# Minibinder variants against a Pseudomonadota thioesterase superfamily protein

Target sequence: MNLIFRMLWVLIRSLFCARIEDNRFVSEFSLHVLPNDIDINFHMNNGRYLTICDLNRVDIFARSGLLKAMFRRNWIPVIAEHTMTYKKPLGIFERYRVKTEVTHWDEKYFYMKHNFSKDERIAAEGTSKGCVYARGIGVVSPADAIAAVEQDRSK

Starting binder, 70 residues: SYEANVILALKGIIAVQKNPKLSDDDKDTLSKIMIRFIAAASGKATPEELEAIFAREGVEGLIRWFERNQ

In silico complex, binder last:
Amino acid sequence: MNLIFRMLWVLIRSLFCARIEDNRFVSEFSLHVLPNDIDINFHMNNGRYLTICDLNRVDIFARSGLLKAMFRRNWIPVIAEHTMTYKKPLGIFERYRVKTEVTHWDEKYFYMKHNFSKDERIAAEGTSKGCVYARGIGVVSPADAIAAVEQDRSK
Amino acid sequence: SYEANVILALKGIIAVQKNPKLSDDDKDTLSKIMIRFIAAASGKATPEELEAIFAREGVEGLIRWFERNQ
Repeated sequence: MNLIFRMLWVLIRSLFCARIEDNRFVSEFSLHVLPNDIDINFHMNNGRYLTICDLNRVDIFARSGLLKAMFRRNWIPVIAEHTMTYKKPLGIFERYRVKTEVTHWDEKYFYMKHNFSKDERIAAEGTSKGCVYARGIGVVSPADAIAAVEQDRSK
Repeated sequence: SYEANVILALKGIIAVQKNPKLSDDDKDTLSKIMIRFIAAASGKATPEELEAIFAREGVEGLIRWFERNQ
């Protein structure tokens, strides 16, 4: 099962989830390590942790209204940095939780924290930062992105 | 496979169109977002071409397009 299929499934599921209206941008899933996720040691591939975090980001974008706001304005999200520290491997078919939280933002970036856990133990943790970019114009500040969502929400 | 991705996106458009909690504007926006997934997954049409089919023939037109491009 490829990443596009999982992202689309998350997007559709997020249509039926509670909206994020208080700027507490948090997403958390319980997932299983799938055959497509593993390396030759039958543990989750180190690079796959980063791509799984995109599932949390899609969920946040959908539930916050930012996905619609960006689409309507021809804005794109861009990840500038991503880190991940691997503490305990996740084996094939193991159940784990992945959580992403936007911790703060400045004039350019949203800052995110990522946590992968199994049975309340940390398996991996990391950070990322990203920005919103208006095609042909430049960076859209986080404050302006949030304001655009609030403007659209008047409907 | 690309076929599975396109089928899921088509089901997503149907679900969006039938959701009574969504405004018409939200239905249009979310359907267009799913059309971009169809274009990306298939590689056989631009988003603009598929949006034109959707505007003219609805999701049934997209289903017929998919069947012709198997």

The site on this thioesterase superfamily protein spanned two helical stretches. One offered a hydrophobic surface running from target Ile4 to Phe16, followed by a loop. The other mixed the nonpolar target residues Leu67 and Phe71 with the positively charged Lys68 and Arg72. Helix 1 of the starting binder lay against the first stretch, and helix 2 reached across both.

All structures and binding outcomes here came from computation, not experiment. Each mutant was built on and compared with the current lead, the best design up to that point.

## Helix 2 and its neighbours

The first mutant had methionine in place of Ala9, glutamine in place of Asp26 and alanine in place of Thr29. Ala9 had touched target Leu8, and Asp26 had formed salt bridges with target Lys68 and Arg72. Thr29 had rested against target Lys68 and Phe71 while hydrogen bonding to Arg72.

Predicted affinity following these edits turned out far lower, and the starting design was retained. The mutant could not be placed reliably on the target. Losing polar partners for the basic patch may have mattered, but the edits were not tested separately.

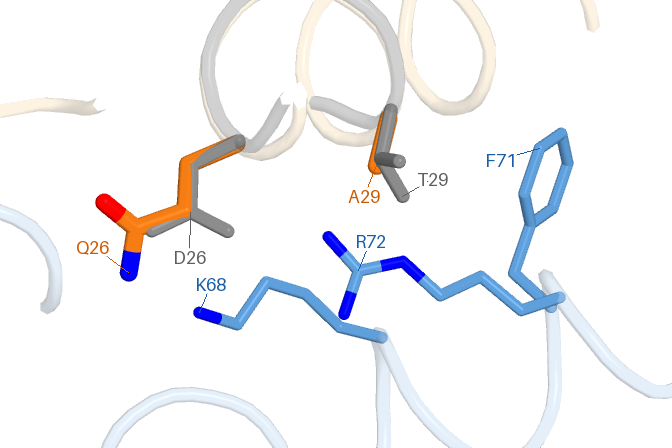
Alanine in place of Thr29 and glutamine in place of Asp26 are overlaid on the earlier pose, with old side chains gray, new ones orange and target Lys68, Phe71 and Arg72 blue. In every panel, a dashed line is a polar contact in that particular model; only those that persist from model to model count as bonds in the text.

The next mutant combined lysine in place of Leu30, glutamate in place of Lys32 and proline in place of Arg36. Leu30 had contacted target Leu15 and Lys68, and the other two had leaned on target Phe71. When introduced into this binder, the edits severely impaired modelled binding and were dropped. No dependable bound arrangement emerged. Proline can disrupt a helix and lysine could repel target Lys68, though no single edit could be blamed.

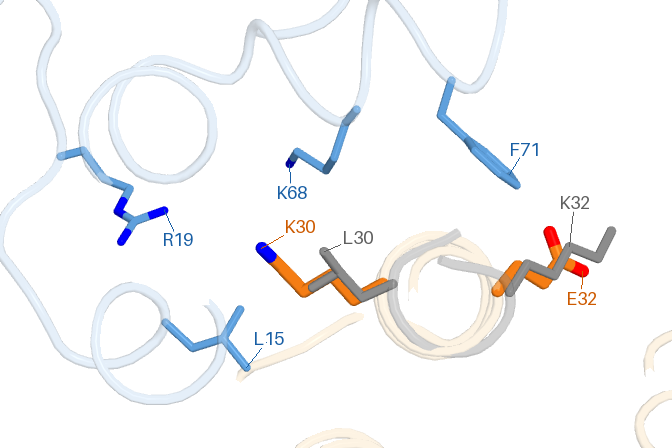
Lysine in place of Leu30 and glutamate in place of Lys32 are overlaid on the earlier pose beside target Leu15, Arg19, Lys68 and Phe71.

Tyrosine in place of Leu30 changed only the residue lying against target Leu15 and Lys68. This mutant's affinity was estimated to be far higher, and it became the current lead. Tyr30 kept both partners and binder Asn19 gained contact with target Phe16, although binder Asp26 lost its packing against target Lys68 and its salt bridge to Arg72. The broad ring probably filled the space between the target's leucine and the lysine's hydrocarbon stem more fully.

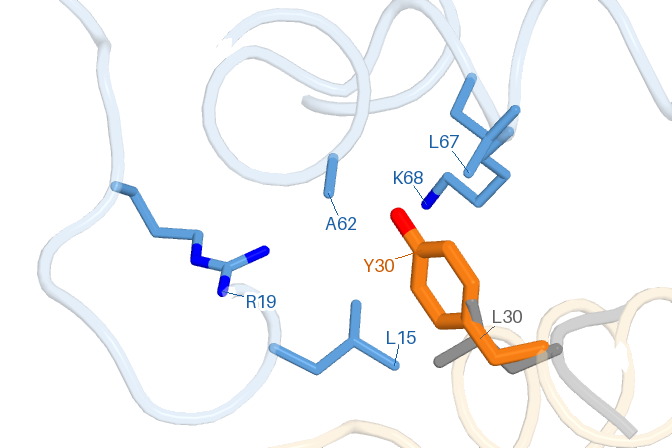
Tyrosine in place of Leu30 is shown with target Leu15, Arg19, Ala62, Leu67 and Lys68.

Serine in place of Asn19 shortened the loop residue that now met target Phe16. The predicted outcome for engagement of the target was essentially no change, so asparagine stayed. Serine only grazed the ring, suggesting that the asparagine contact had contributed little.

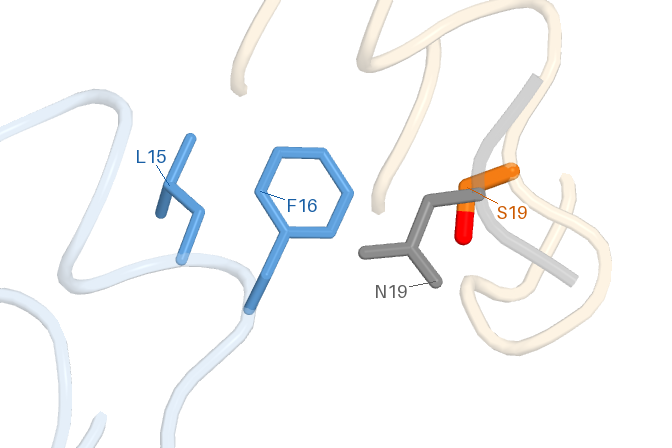
Serine in place of Asn19 is shown with target Leu15 and Phe16.

## The start of helix 1

Threonine in place of Asn5 altered a residue that, in the current lead, only brushed target Asn2, Ile4, Phe5 and Leu8. When this edit was introduced, computed binding improved, and it was carried forward. Thr5 settled against target Phe5, binder Asp26 recovered its salt bridge to target Arg72, and binder Phe37 reached target Leu11. Threonine's methyl group may have suited this nonpolar surface better than an amide.

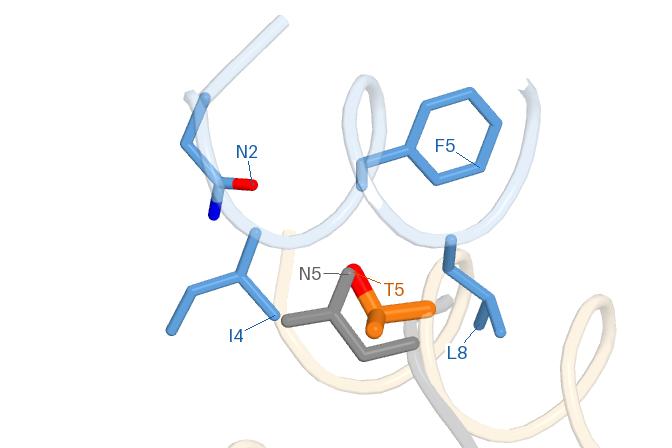
Threonine in place of Asn5 is shown with target Asn2, Ile4, Phe5 and Leu8.

Another mutant carried arginine in place of binder Leu8, asparagine in place of Asp26 and glutamate in place of Lys32. The leucine had nestled among target Phe5, Leu8, Trp9 and Ile12. Asp26 had paired with target Lys68 and Arg72, and Lys32 had touched target Phe71.

Introducing these edits sharply lowered predicted affinity, and none was kept. The complex was too uncertain for contacts to be assigned. A charge inside the hydrophobic cluster was a plausible cause, but its effect could not be separated from the other charge changes.

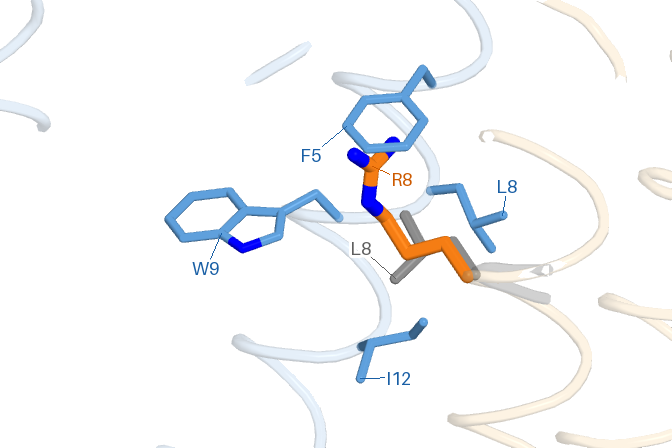
Arginine in place of binder Leu8 is overlaid on the earlier pose among target Phe5, Leu8, Trp9 and Ile12.

## Around target Phe71

Tyrosine in place of Thr29 enlarged a residue that had touched target Lys68 and Phe71 and hydrogen bonded to Arg72. Computed affinity turned out lower, and threonine stayed. Tyr29 kept the packing partners but hydrogen bonded to the backbone of target Leu67 and Lys68 instead. Target Lys68 gained a salt bridge with binder Asp25 while losing contact with binder Tyr30, and binder Asp26 lost target Arg72. The ring probably disturbed its neighbours more than the new bonds could repay.

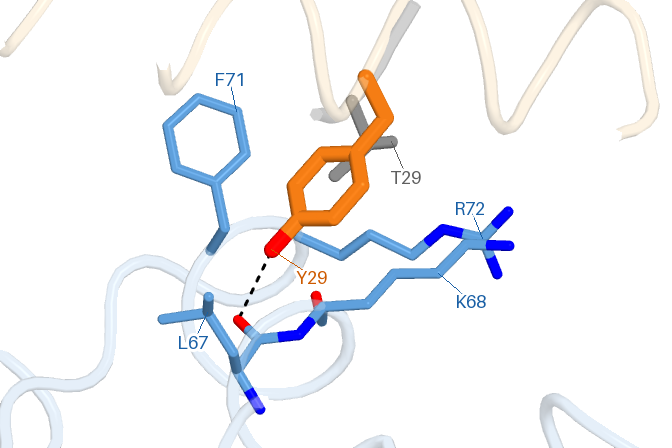
Tyrosine in place of Thr29 is shown with target Leu67, Lys68, Phe71 and Arg72.

Phenylalanine in place of Lys32 changed a side chain lying across target Phe71. In this binder, the edit had little effect on predicted binding and was not adopted. The two rings met and binder Asp26 pressed against target Lys68, but binder Thr5 lost target Phe5 and binder Thr29 lost target Phe71. Gains and losses may have cancelled.

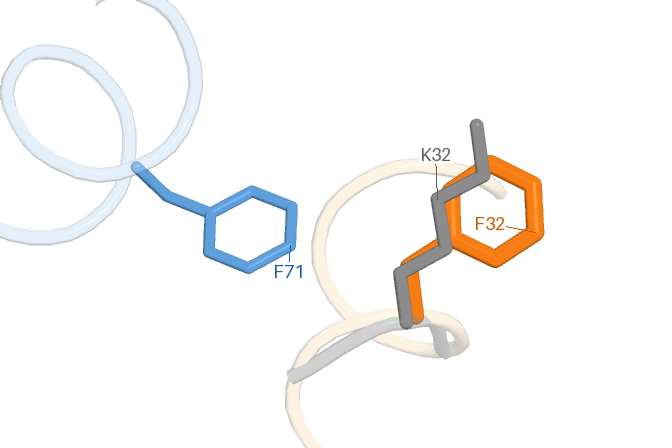
Phenylalanine in place of Lys32 is shown with target Phe71.

Histidine in place of Arg36 altered another neighbour of target Phe71. Affinity was estimated to be close to that of the current lead, which was retained. His36 preserved the contact, while binder Asp26 lost its bridge to target Arg72 and binder Thr29 slipped off target Phe71. Arginine's length and charge appeared unnecessary here.

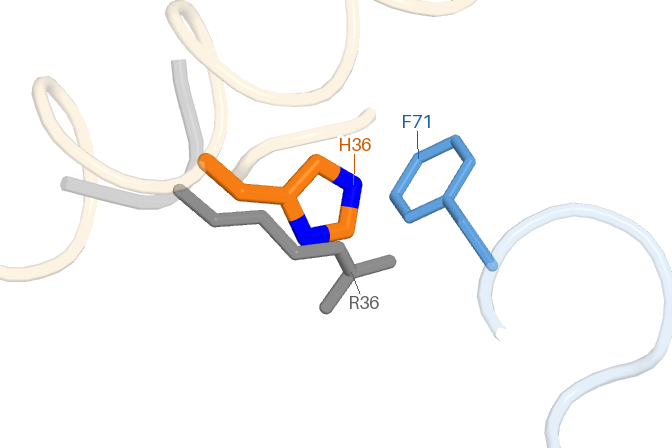
Histidine in place of Arg36 is shown with target Phe71.

## The loop and the end of helix 1

Serine in place of Asn19, the loop residue against target Phe16, was tried again with Thr5 present. The modelled outcome was no appreciable change, and the edit was set aside. Serine again skimmed the ring, and target Arg72 lost its bonds to binder Asp26 and Thr29, apparently at little cost.

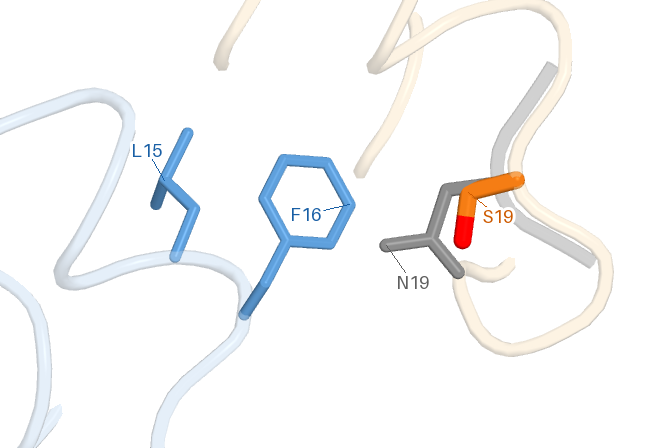
Serine in place of Asn19 is shown beside target Leu15 and Phe16.

The following mutant had serine in place of Asn19, phenylalanine in place of Leu22 and aspartate in place of Glu60. Asn19 had touched target Phe16, whereas Leu22 in the loop and Glu60 in helix 4 had made no lasting contact with the target. When these edits entered the current lead, predicted binding improved, and all three were carried forward.

Phe22 lay against target Leu15 and Phe16, and binder Ser19 and Val16 both met the latter ring. Binder Lys21 hydrogen bonded to the backbone of target Leu15 and Cys17. Binder Met34 lost target Leu11, and Asp60 remained out of contact. A closer fit of the loop could explain the gain, but phenylalanine was never introduced alone, so the credit belonged to the combination.

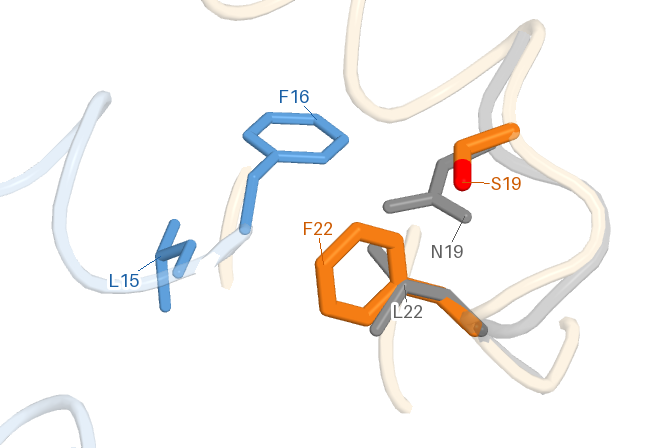
Serine in place of Asn19 and phenylalanine in place of Leu22 are shown with target Leu15 and Phe16.

Alanine in place of Val16 trimmed a helix 1 residue touching target Phe16. Introducing it lowered expected affinity, so valine stayed. Alanine hardly reached the ring, and binder Lys21 lost its bond to target Cys17. Binder Asp25 traded its backbone hydrogen bond with target Arg72 for a salt bridge. A lone methyl group was probably too small to cover the aromatic surface.

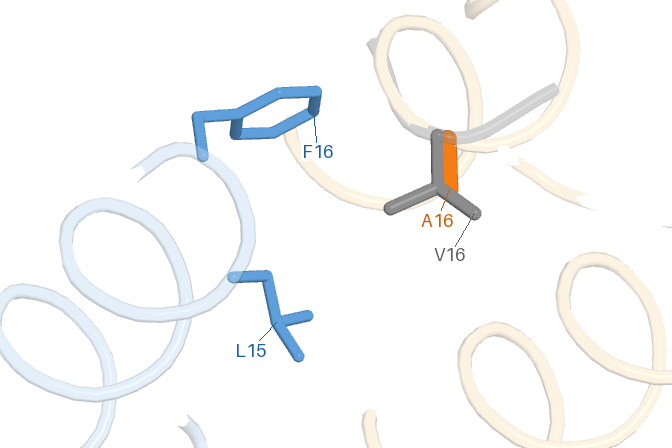
Alanine in place of Val16 is shown with target Leu15 and Phe16.

Arginine in place of Gln17, aspartate in place of Ala55 and glutamate in place of Asp60 changed residues in helices 1, 3 and 4 that had no consistent target partner. Predicted affinity turned out about the same, and the current lead stood. Binder Lys21 picked up a contact with target Arg19, but the new side chains remained off the interface, which likely explained the result.

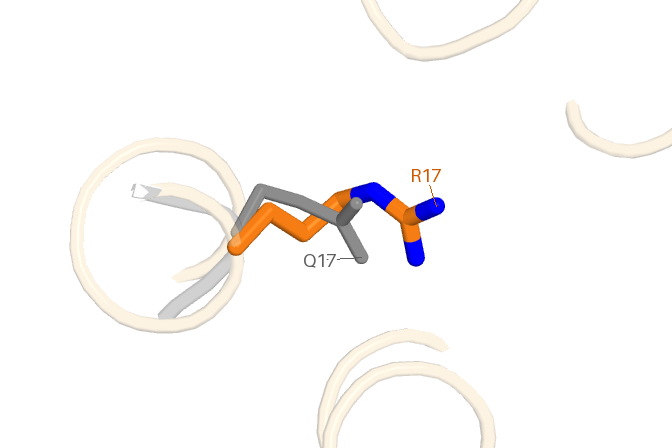
Arginine in place of Gln17 is shown, with no target residue near enough to draw.

Phenylalanine in place of Val16 put a ring where valine had met target Phe16. This edit greatly impaired modelled binding and was dropped. The new ring touched target Leu15 and Phe16, but binder Ala4 lost target Phe5, and binder Leu8 lost target Phe5 and Leu8. Binder Met34 and Ile38 instead reached target Leu8, and binder Ala41 reached target Ile4. The extra bulk seemed to tilt the binder, lifting the start of helix 1 from its hydrophobic seat.

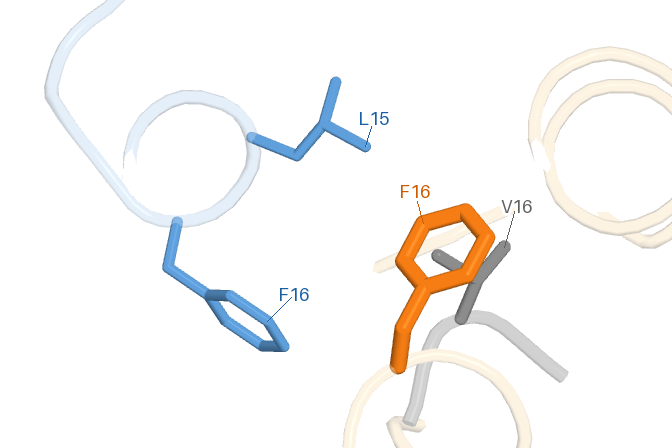
Phenylalanine in place of binder Val16 is shown with target Leu15 and Phe16.

Tryptophan in place of Phe22 enlarged the loop ring that covered target Leu15 and Phe16. This mutant's affinity was estimated to be near that of the current lead, and phenylalanine was retained. Trp22 held only target Leu15, so its larger surface may have offset the lost contact.

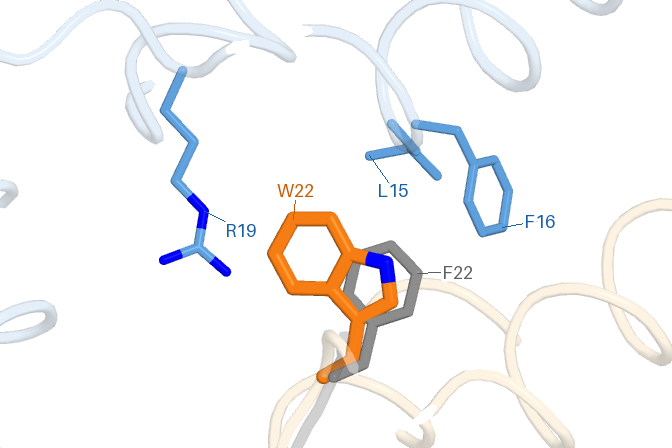
Tryptophan in place of Phe22 is shown with target Leu15, Phe16 and Arg19.

## The target-facing side of helix 2

Tyrosine in place of Met34 changed a residue resting on target Ile12. The predicted outcome for engagement was a loss, and methionine stayed. Tyr34 touched target Leu8, Leu11 and Ile12, but binder Val16 lost target Phe16 and binder Lys21 lost its bond to target Cys17. The rigid ring may have gained local contact at the expense of the fit near the loop.

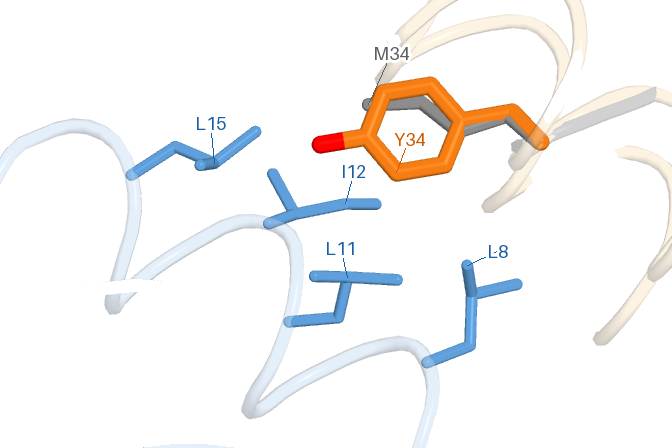
Tyrosine in place of Met34 is shown with target Leu8, Leu11, Ile12 and Leu15.

Histidine in place of Arg36, which still leaned on target Phe71, was repeated with the altered loop present. Computed binding was left essentially unchanged, and arginine stayed. Histidine again kept the contact, suggesting that either flat side-chain group could serve against the ring.

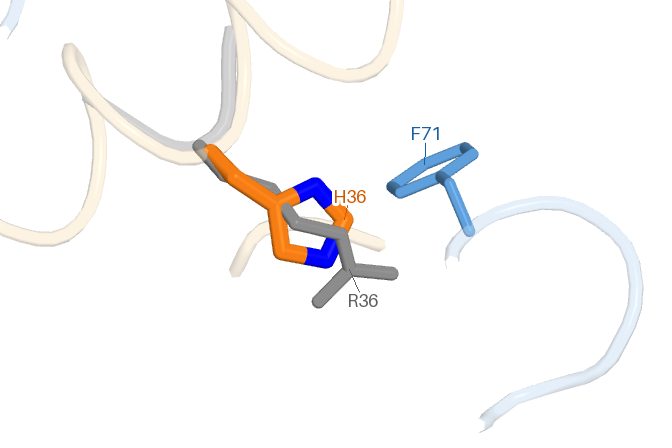
Histidine in place of Arg36 is shown beside target Phe71.

Arginine in place of Tyr30 changed the residue between target Leu15 and Lys68. Introducing it steeply lowered predicted affinity, and tyrosine was kept. Arg30 still touched target Leu15, but lost target Lys68 and sat near target Arg19. Binder Val16 and Ser19 both left target Phe16, while binder Asp25 swapped its backbone bond to target Arg72 for a salt bridge. Repulsion between positive charges probably compounded the loss of the ring.

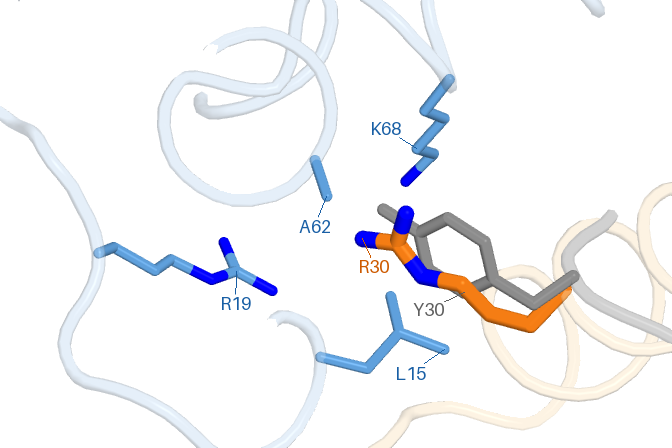
Arginine in place of Tyr30 is shown with target Leu15, Arg19, Ala62 and Lys68.

Tyrosine in place of Ile33 altered a residue tucked against target Leu67 and Phe71. Modelled affinity turned out lower, so isoleucine stayed. Tyr33 kept both partners and hydrogen bonded to the backbone of target Leu67. Target Arg72, however, lost its earlier bonds to binder Asp25, Asp26 and Thr29, gaining only a salt bridge to Asp25. The longer side chain may have shifted helix 2.

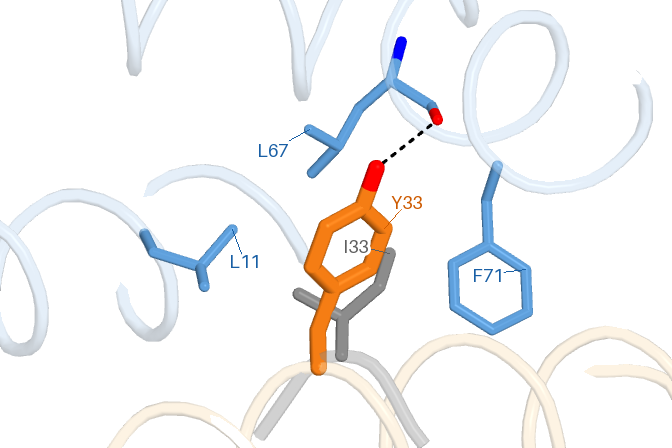
Tyrosine in place of Ile33 is shown with target Leu11, Leu67 and Phe71.

## The whole interface

The best design overall was: SYEATVILALKGIIAVQKSPKFSDDDKDTYSKIMIRFIAAASGKATPEELEAIFAREGVDGLIRWFERNQ

It carried threonine in place of Asn5, serine in place of Asn19, phenylalanine in place of Leu22, tyrosine in place of Leu30 and aspartate in place of Glu60. Its interface was modelled with confidence, and it was predicted to bind far better than the starting design.

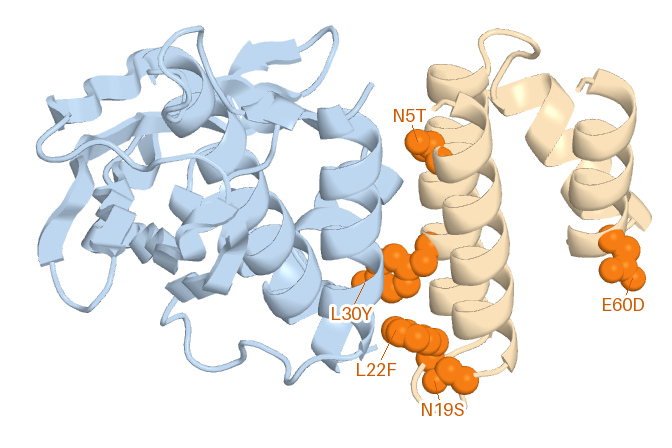
The final complex is shown with the target pale blue, the binder pale orange and the side chains that differ from the start as orange spheres.

The predictions favored a binder that covered the target's hydrophobic stretch with closely fitted side chains. Tyrosine at binder position 30, against target Leu15 and Lys68, gave the clearest single gain. Threonine was preferred to asparagine at position 5, and valine at 16 beat both a smaller and a larger residue. The favored loop had an aromatic residue at 22, with binder Lys21 bonding to the target backbone. Binder Leu8 and Phe37 covered the other end of the stretch, though neither was varied alone.

Along helix 2, the predictions preferred binder Thr29, Ile33 and Met34 to tyrosine, even when tyrosine added contacts or hydrogen bonds. Binder Asp26 complemented target Lys68 and Arg72, although its bridge to the arginine appeared dispensable. Positions 32 and 36 tolerated rings that kept contact with target Phe71. The changes to avoid were positive charge at 30, a large or very small side chain at 16, and bulky rings at 29, 33 and 34. Charge at position 8 and proline within helix 2 also looked unfavorable, on the weaker evidence of combined edits.